# A nanobody on the surface of ClpS

## The target surface

The surface this nanobody covered was a patchwork: the end of a helix, the short loop leaving it, and a neighbouring strand and helix, with aromatic side chains set among charged ones. It belonged to ClpS, the ATP-dependent Clp protease adapter protein, from Actinomycetes.

Here was the target: MSVAIAEPIARTDRLDDQDSTWTTVVWDDPVNLMDYVTMVFMRYFGYPRERATQLMIQVHNQGRATVAEGSKEEMEVAVHAMHGYGLQASVEKGGQE

And here was the starting nanobody: QLQLVESGGGLVQAGGSLRLSCTASGFNIIMGWFRQGPGKEREFVASIIRYFGSAYYADSVKGRFTISRDNAKNTLYLQMNSLKSEDTAVYYCAAAIEGYFGEGPYEEDYDYWGKGTRVTVSS

None of these binders was made or tested; structures and outcomes alike were computed. Residues were numbered sequentially along each chain, not by an antibody scheme.

At the start, the binder's I49, Y51 and F52 lay across a patch that included the target's F45, Y47 and A68, while binder R50 paired with target E74. From the binder's long third loop, E98, G99 and F101 gathered around target R43. Each variant was built on the best design so far and compared with it.

## Around the target's R43 and R51

The first variant carried N28T and F101D, and it was predicted to bind far more strongly than the start. Binder F101 had rested against target M39 and R43; the aspartate instead formed a salt bridge with that arginine. Binder I30 also settled against target G46, while position 28 had no lasting contact before or after. Charge pairing was a plausible explanation, although neither edit was tried alone. Both were carried forward.

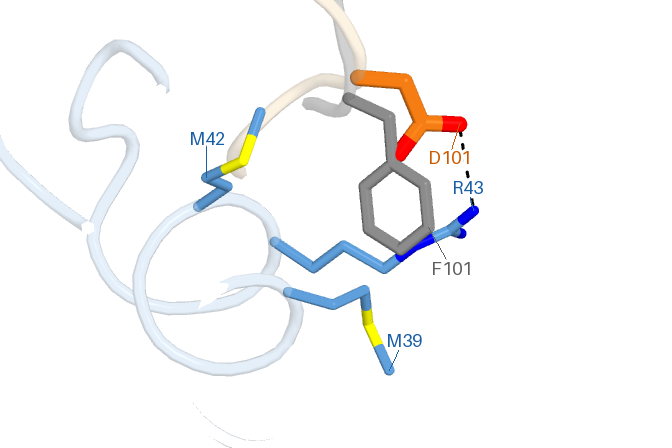
F101D beside target M39, M42 and R43, with the old side chain in gray, the new one in orange and target residues in blue. Each close-up shows one of several predicted models, with close polar atoms joined by dashes; the description keeps to bonds found in a majority of the models.

With F52D and E103N, predicted affinity improved. Binder F52 had lain along the target's V67 to E69 strand, whereas D52 met target Y47 and formed a salt bridge with R51. Binder Y51 gained a backbone hydrogen bond to target E69, a residue F52 had previously bonded to. Binder position 103 merely lost a faint touch on target R49. The new charge pair may have helped, but the credit belonged to the edits jointly, and both stayed.

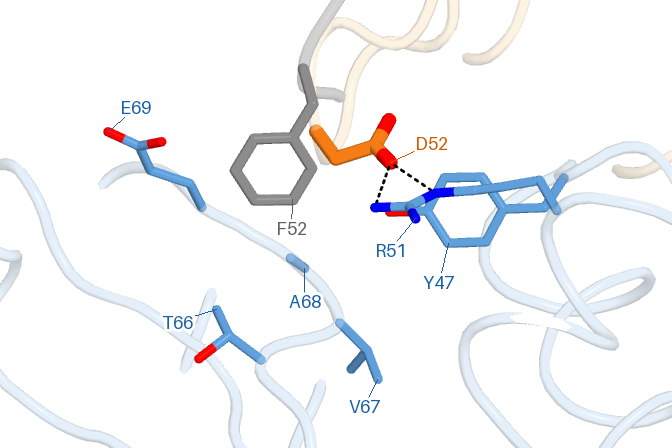
F52D among target Y47, R51 and T66 to E69.

The combination of I49T and D52L hurt modelled binding badly. Binder I49 had covered target Y47 and P48, but the smaller threonine only grazed G46. The leucine kept contact with target Y47 but had no charge to offer R51. The binder shifted, losing its Y51 backbone bond and its D101 salt bridge too. Neither edit was kept.

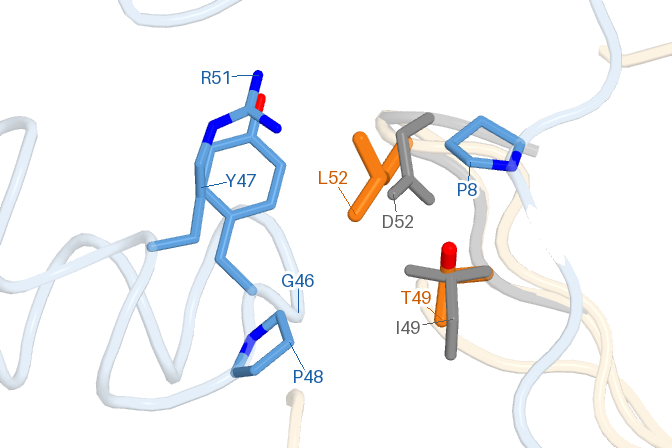
I49T and D52L near target G46, Y47, P48 and R51, with the earlier binder superimposed on the new pose.

## The long loop and the target's backbone

According to the model, Y100G strengthened the interface. The binder's tyrosine had leaned on target G46, and the glycine only brushed M42 and R43. So why would removing a ring help? Binder N103 now lay against target G46 and hydrogen-bonded to the backbone of M42 and Y47, suggesting that glycine gave the loop the room or flexibility to bring it in. This edit was carried forward.

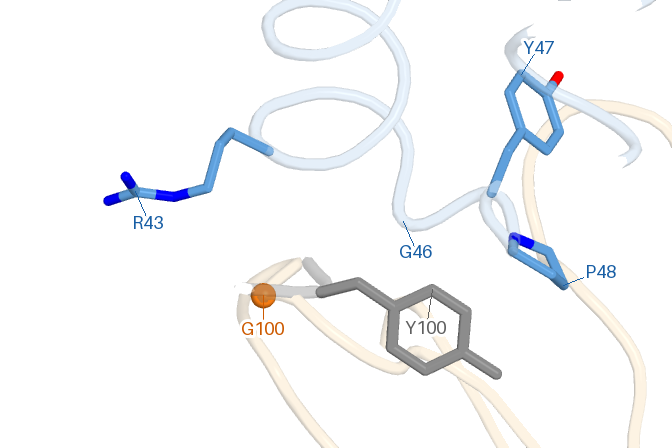
Y100G beside target R43, G46, Y47 and P48.

N103D weakened predicted binding. The binder's asparagine had hydrogen-bonded to the backbone of target M42, G46 and Y47. Aspartate has nearly the same shape, but its side chain cannot donate hydrogen bonds to backbone carbonyls. It paired with target R49 instead, the pose moved, and binder I49 left target P48. The salt bridge apparently did not repay those losses, and N103 stayed.

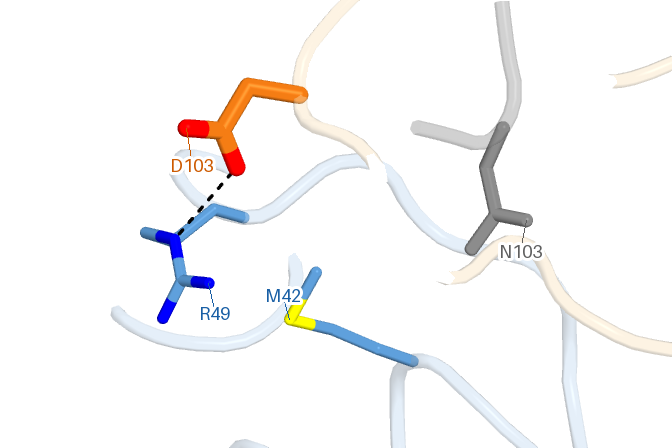
N103D with target M42 and R49, the earlier binder overlaid on the new pose.

Next came N103E, and this binder was expected to bind more weakly than the best design so far. Glutamate only skimmed target P48 and R49, the backbone bonds disappeared, and binder I49 again lost target P48. Because this restored the starting residue, it isolated the value of asparagine, at least with glycine at binder position 100. The edit was dropped.

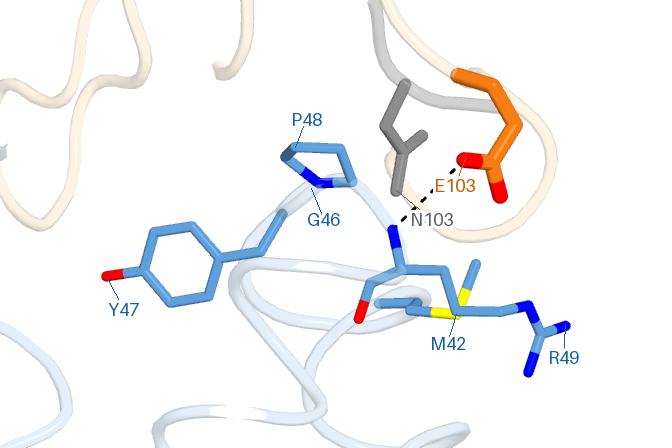
N103E beside target M42 and G46 to R49.

## Across the target's F45, Y47 and R51

For S54Q, computed affinity fell sharply. The binder's serine had made slight contact with target Y47, and the glutamine made equally slight contact with target R51. These contacts did not explain so large a loss. Serine was retained.

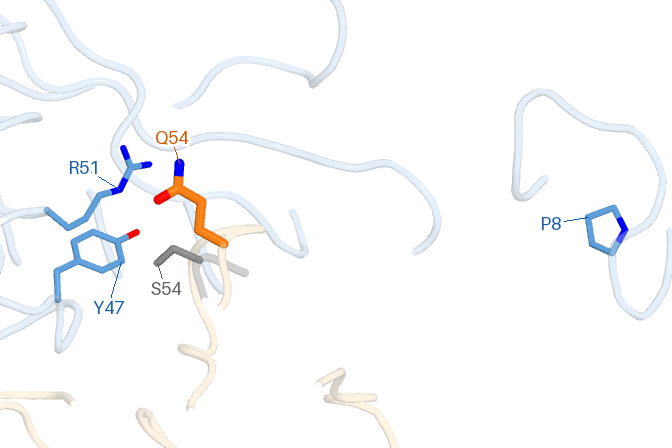
S54Q near target P8, Y47 and R51.

Changing S54R and Y56T together greatly hurt predicted binding. The new arginine put a positive charge close to the target's R51, and threonine gave up the contact between binder Y56 and target P48. The binder moved, breaking its bonds from Y51 to target E69 and from N103 to target M42. Repulsion and lost packing could both have contributed, and the pair was set aside.

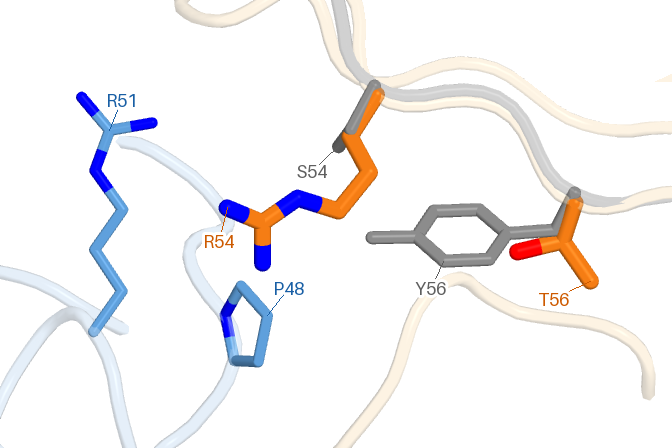
S54R and Y56T near target P48 and R51, with the earlier binder superimposed on the new pose.

The model indicated that Y51N with D52I severely weakened the interface. Binder Y51 had nestled among target F45, A68, E74 and M75, and binder D52 had paired with target R51. The edits removed both ring and charge, but the variant could not be placed reliably, so its contacts were unknown. It was not taken further.

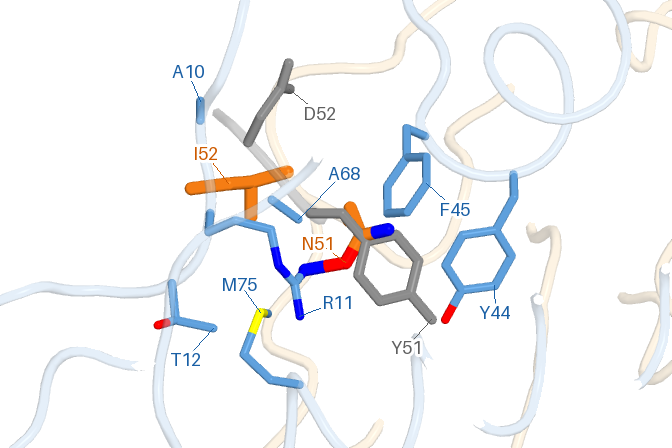
Y51N and D52I with target residues including Y44, F45, A68 and M75.

## From the target's E74 to its R43

R50Y with G99E weakened predicted binding by a wide margin. Binder R50 had formed a salt bridge with target E74, which tyrosine could not reproduce. Binder G99 had come close enough to target R43 for their backbones to hydrogen-bond. No dependable arrangement emerged to show what replaced these contacts, and both edits were discarded.

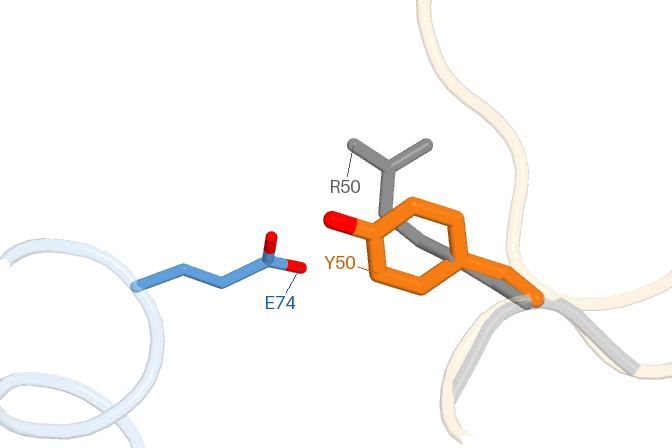
R50Y and target E74, with the variant overlaid on the earlier design's pose.

A variant with I30V and G99K was computed to bind far more weakly than the best design so far. The shorter valine scarcely reached target G46. Lysine lay against target R43 and G46 without glycine's backbone bond, and in the shifted pose binder N103 lost its bonds to target M42 and Y47. A side chain at binder position 99 may have displaced the loop, though the valine could have mattered too. Neither was kept.

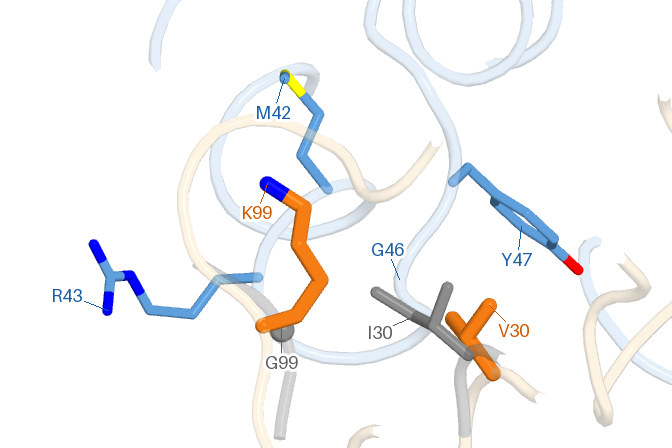
G99K and I30V beside target M42, R43, G46 and Y47.

Predicted affinity for D52P was heavily compromised. The binder's aspartate had touched target Y47 and paired with R51; with proline, the model found no trustworthy placement. Every replacement of D52 had removed its charge and fared badly, but proline also restricts the backbone, so charge was not the only possible cause. Aspartate stayed.

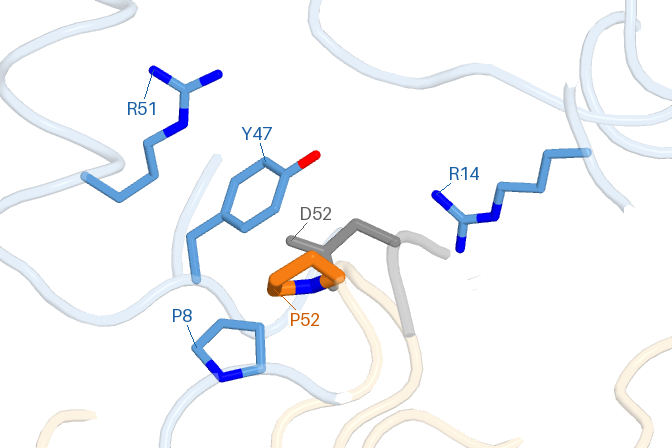
D52P near target P8, R14, Y47 and R51.

The R50Y and P105R pairing did great harm to modelled binding. The binder again lost the arginine that had met target E74, while its P105 had made no persistent contact. The new complex was too uncertain to read. Losing the salt bridge was a reasonable suspect, although the proline might have shaped the loop. Both edits were dropped.

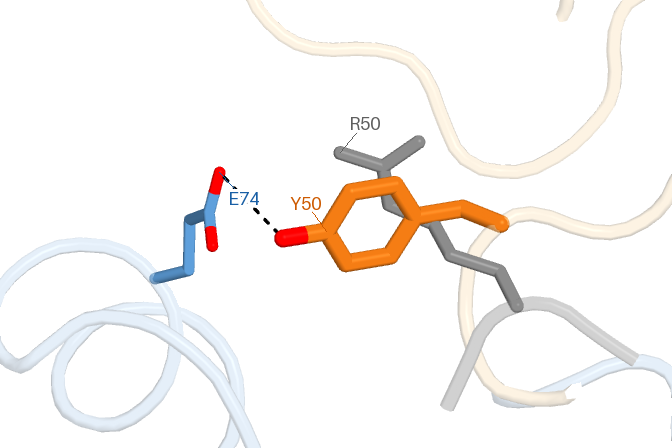
R50Y beside target E74.

In the model, S54W with G99W left the interface much weaker. Two small binder residues, one at the edge of target Y47 and one against the backbone of target R43, became bulky tryptophans. Crowding seemed possible, but there was no reliable structure to confirm it. The best design so far stood.

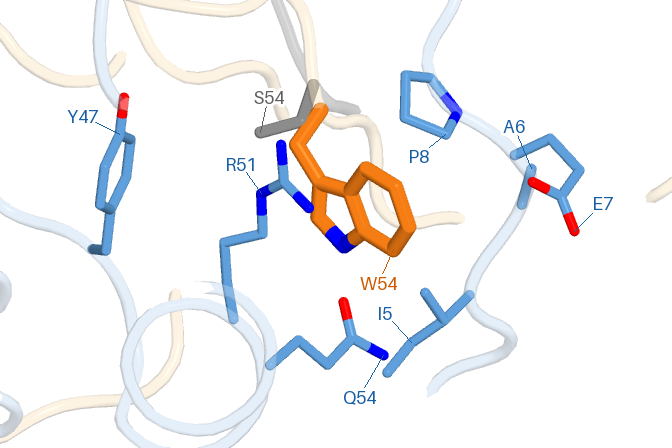
S54W with target residues including P8, Y47, R51 and Q54.

G99Y with P105F greatly reduced predicted binding. Aromatic rings replaced the binder glycine bonded to target R43 and a proline with no regular partner, and the binder's position became uncertain. Acidic, basic and aromatic replacements for G99 had now all accompanied large losses, though always alongside another edit. These two were discarded as well.

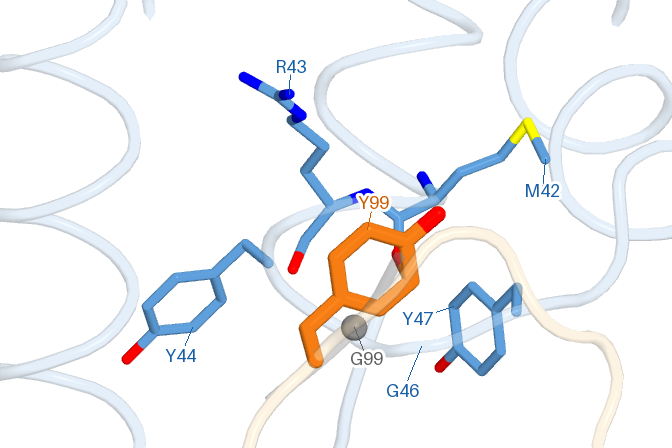
G99Y among target M42, R43, Y44, G46 and Y47.

When I49Q and R50K were evaluated, the binder was expected to hold far more weakly. Glutamine put a polar group where isoleucine had covered target Y47 and P48. Lysine preserved the charge that had faced target E74, but lacked arginine's reach and broad hydrogen-bonding tip. No convincing placement emerged, the two effects could not be separated, and neither edit was kept.

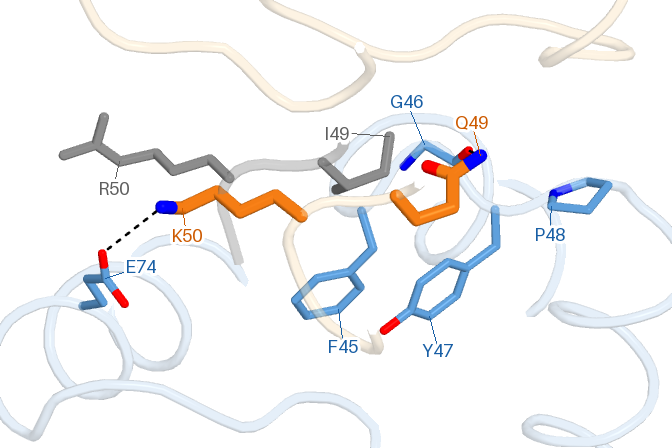
I49Q and R50K with target F45 to P48 and E74.

## Around the target's M42, F45 and P48

With G102E, predicted affinity was essentially unaltered. The binder's glycine had grazed target P48, and glutamate made only glancing contact with M42, P48 and R49. This position apparently had room for a side chain but gained little from this one, so glycine remained.

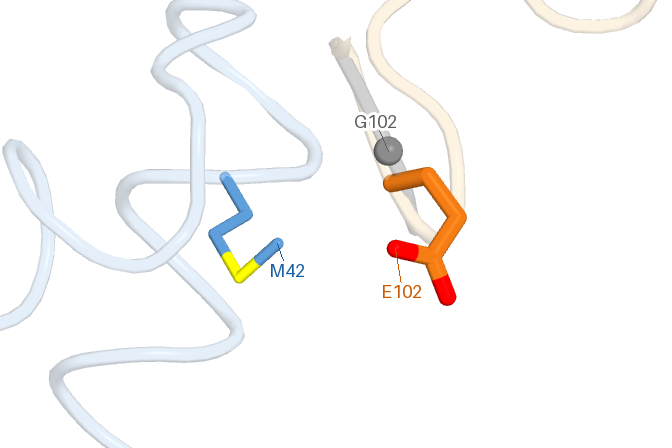
G102E beside target M42.

The Y51G edit hurt computed binding severely. The binder lost its packing against target F45, A68, E74 and M75, and the backbone bond at this position switched from target E69 to F45. Binder I49 and Y56 also left target P48, and new contacts from binder F27 and I29 to target Y44 did not compensate. As a lone edit, this argued that the tyrosine was an anchor, and Y51 was retained.

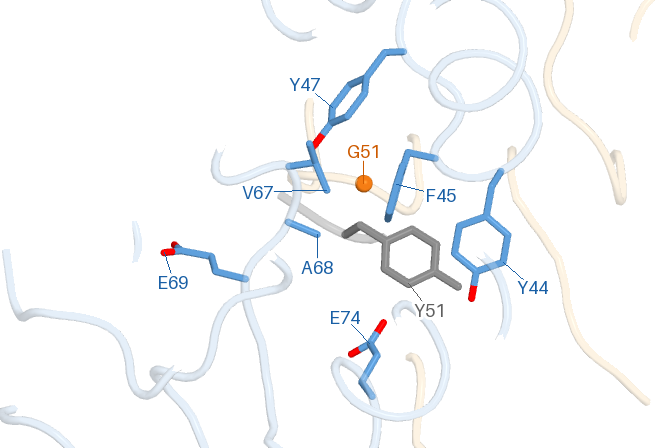
Y51G among target Y44, F45, Y47, V67 to E69 and E74.

The model suggested that G100I with G102L weakened the interface greatly. Isoleucine hardly reached target M42, and leucine found no lasting partner. Meanwhile, binder N103 lost its bond to target M42 and its packing against G46, and binder I49 lost target P48. Added bulk may have disturbed the loop's fit, although binder position 102 had tolerated glutamate. Neither edit was kept.

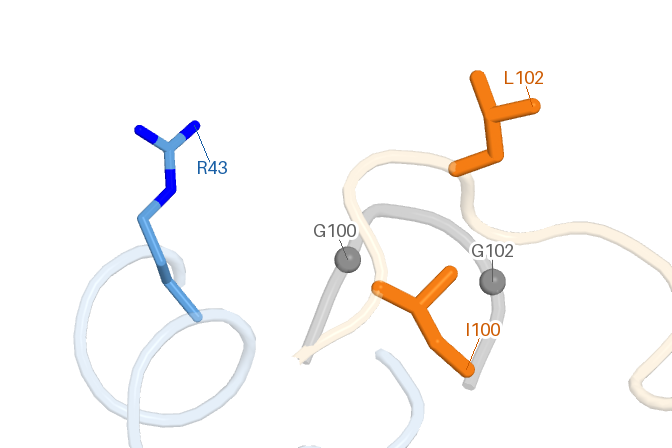
G100I and G102L near target R43.

## The interface as a whole

The best design overall carried N28T, F52D, Y100G, F101D and E103N. It was predicted to bind far better than the start, and its interface was modelled with confidence.

Its sequence was: QLQLVESGGGLVQAGGSLRLSCTASGFTIIMGWFRQGPGKEREFVASIIRYDGSAYYADSVKGRFTISRDNAKNTLYLQMNSLKSEDTAVYYCAAAIEGGDGNGPYEEDYDYWGKGTRVTVSS

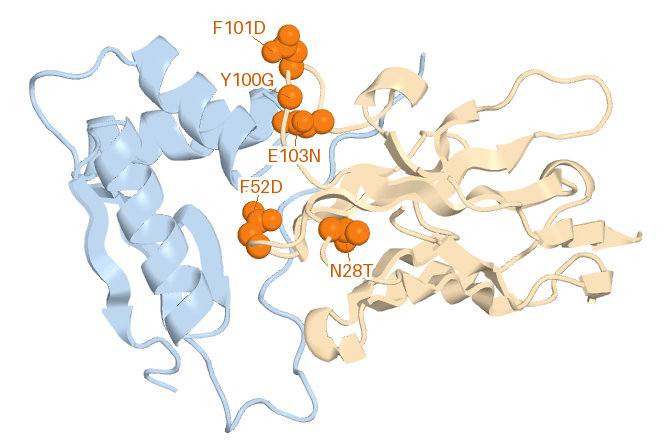
The whole final complex, with the target in pale blue, the binder in pale orange and side chains that differ from the start as orange spheres.

So what did this target want? The predictions favored an aromatic anchor, binder Y51, against target F45, A68, E74 and M75, with its backbone bonded to E69. Complementary charges flanked it: binder R50 for target E74, and binder D52 for target R51. The binder's I30, I49 and Y56 supplied nonpolar cover for the target's G46 to P48 loop, though these three, like R50, were only ever edited in pairs.

In the binder's long loop, the predictions favored glycines at 99 and 100 and a neutral hydrogen-bond donor, asparagine, at 103, apparently allowing a close approach to the target's backbone. Binder D101 arrived with a large gain, but its salt bridge was not among the final design's main contacts.

The things to avoid, by the same predictions, were stripping the binder's ring at 51 or the charges beside it, enlarging its S54, putting an acid at 103, and adding bulk at 99 or 100.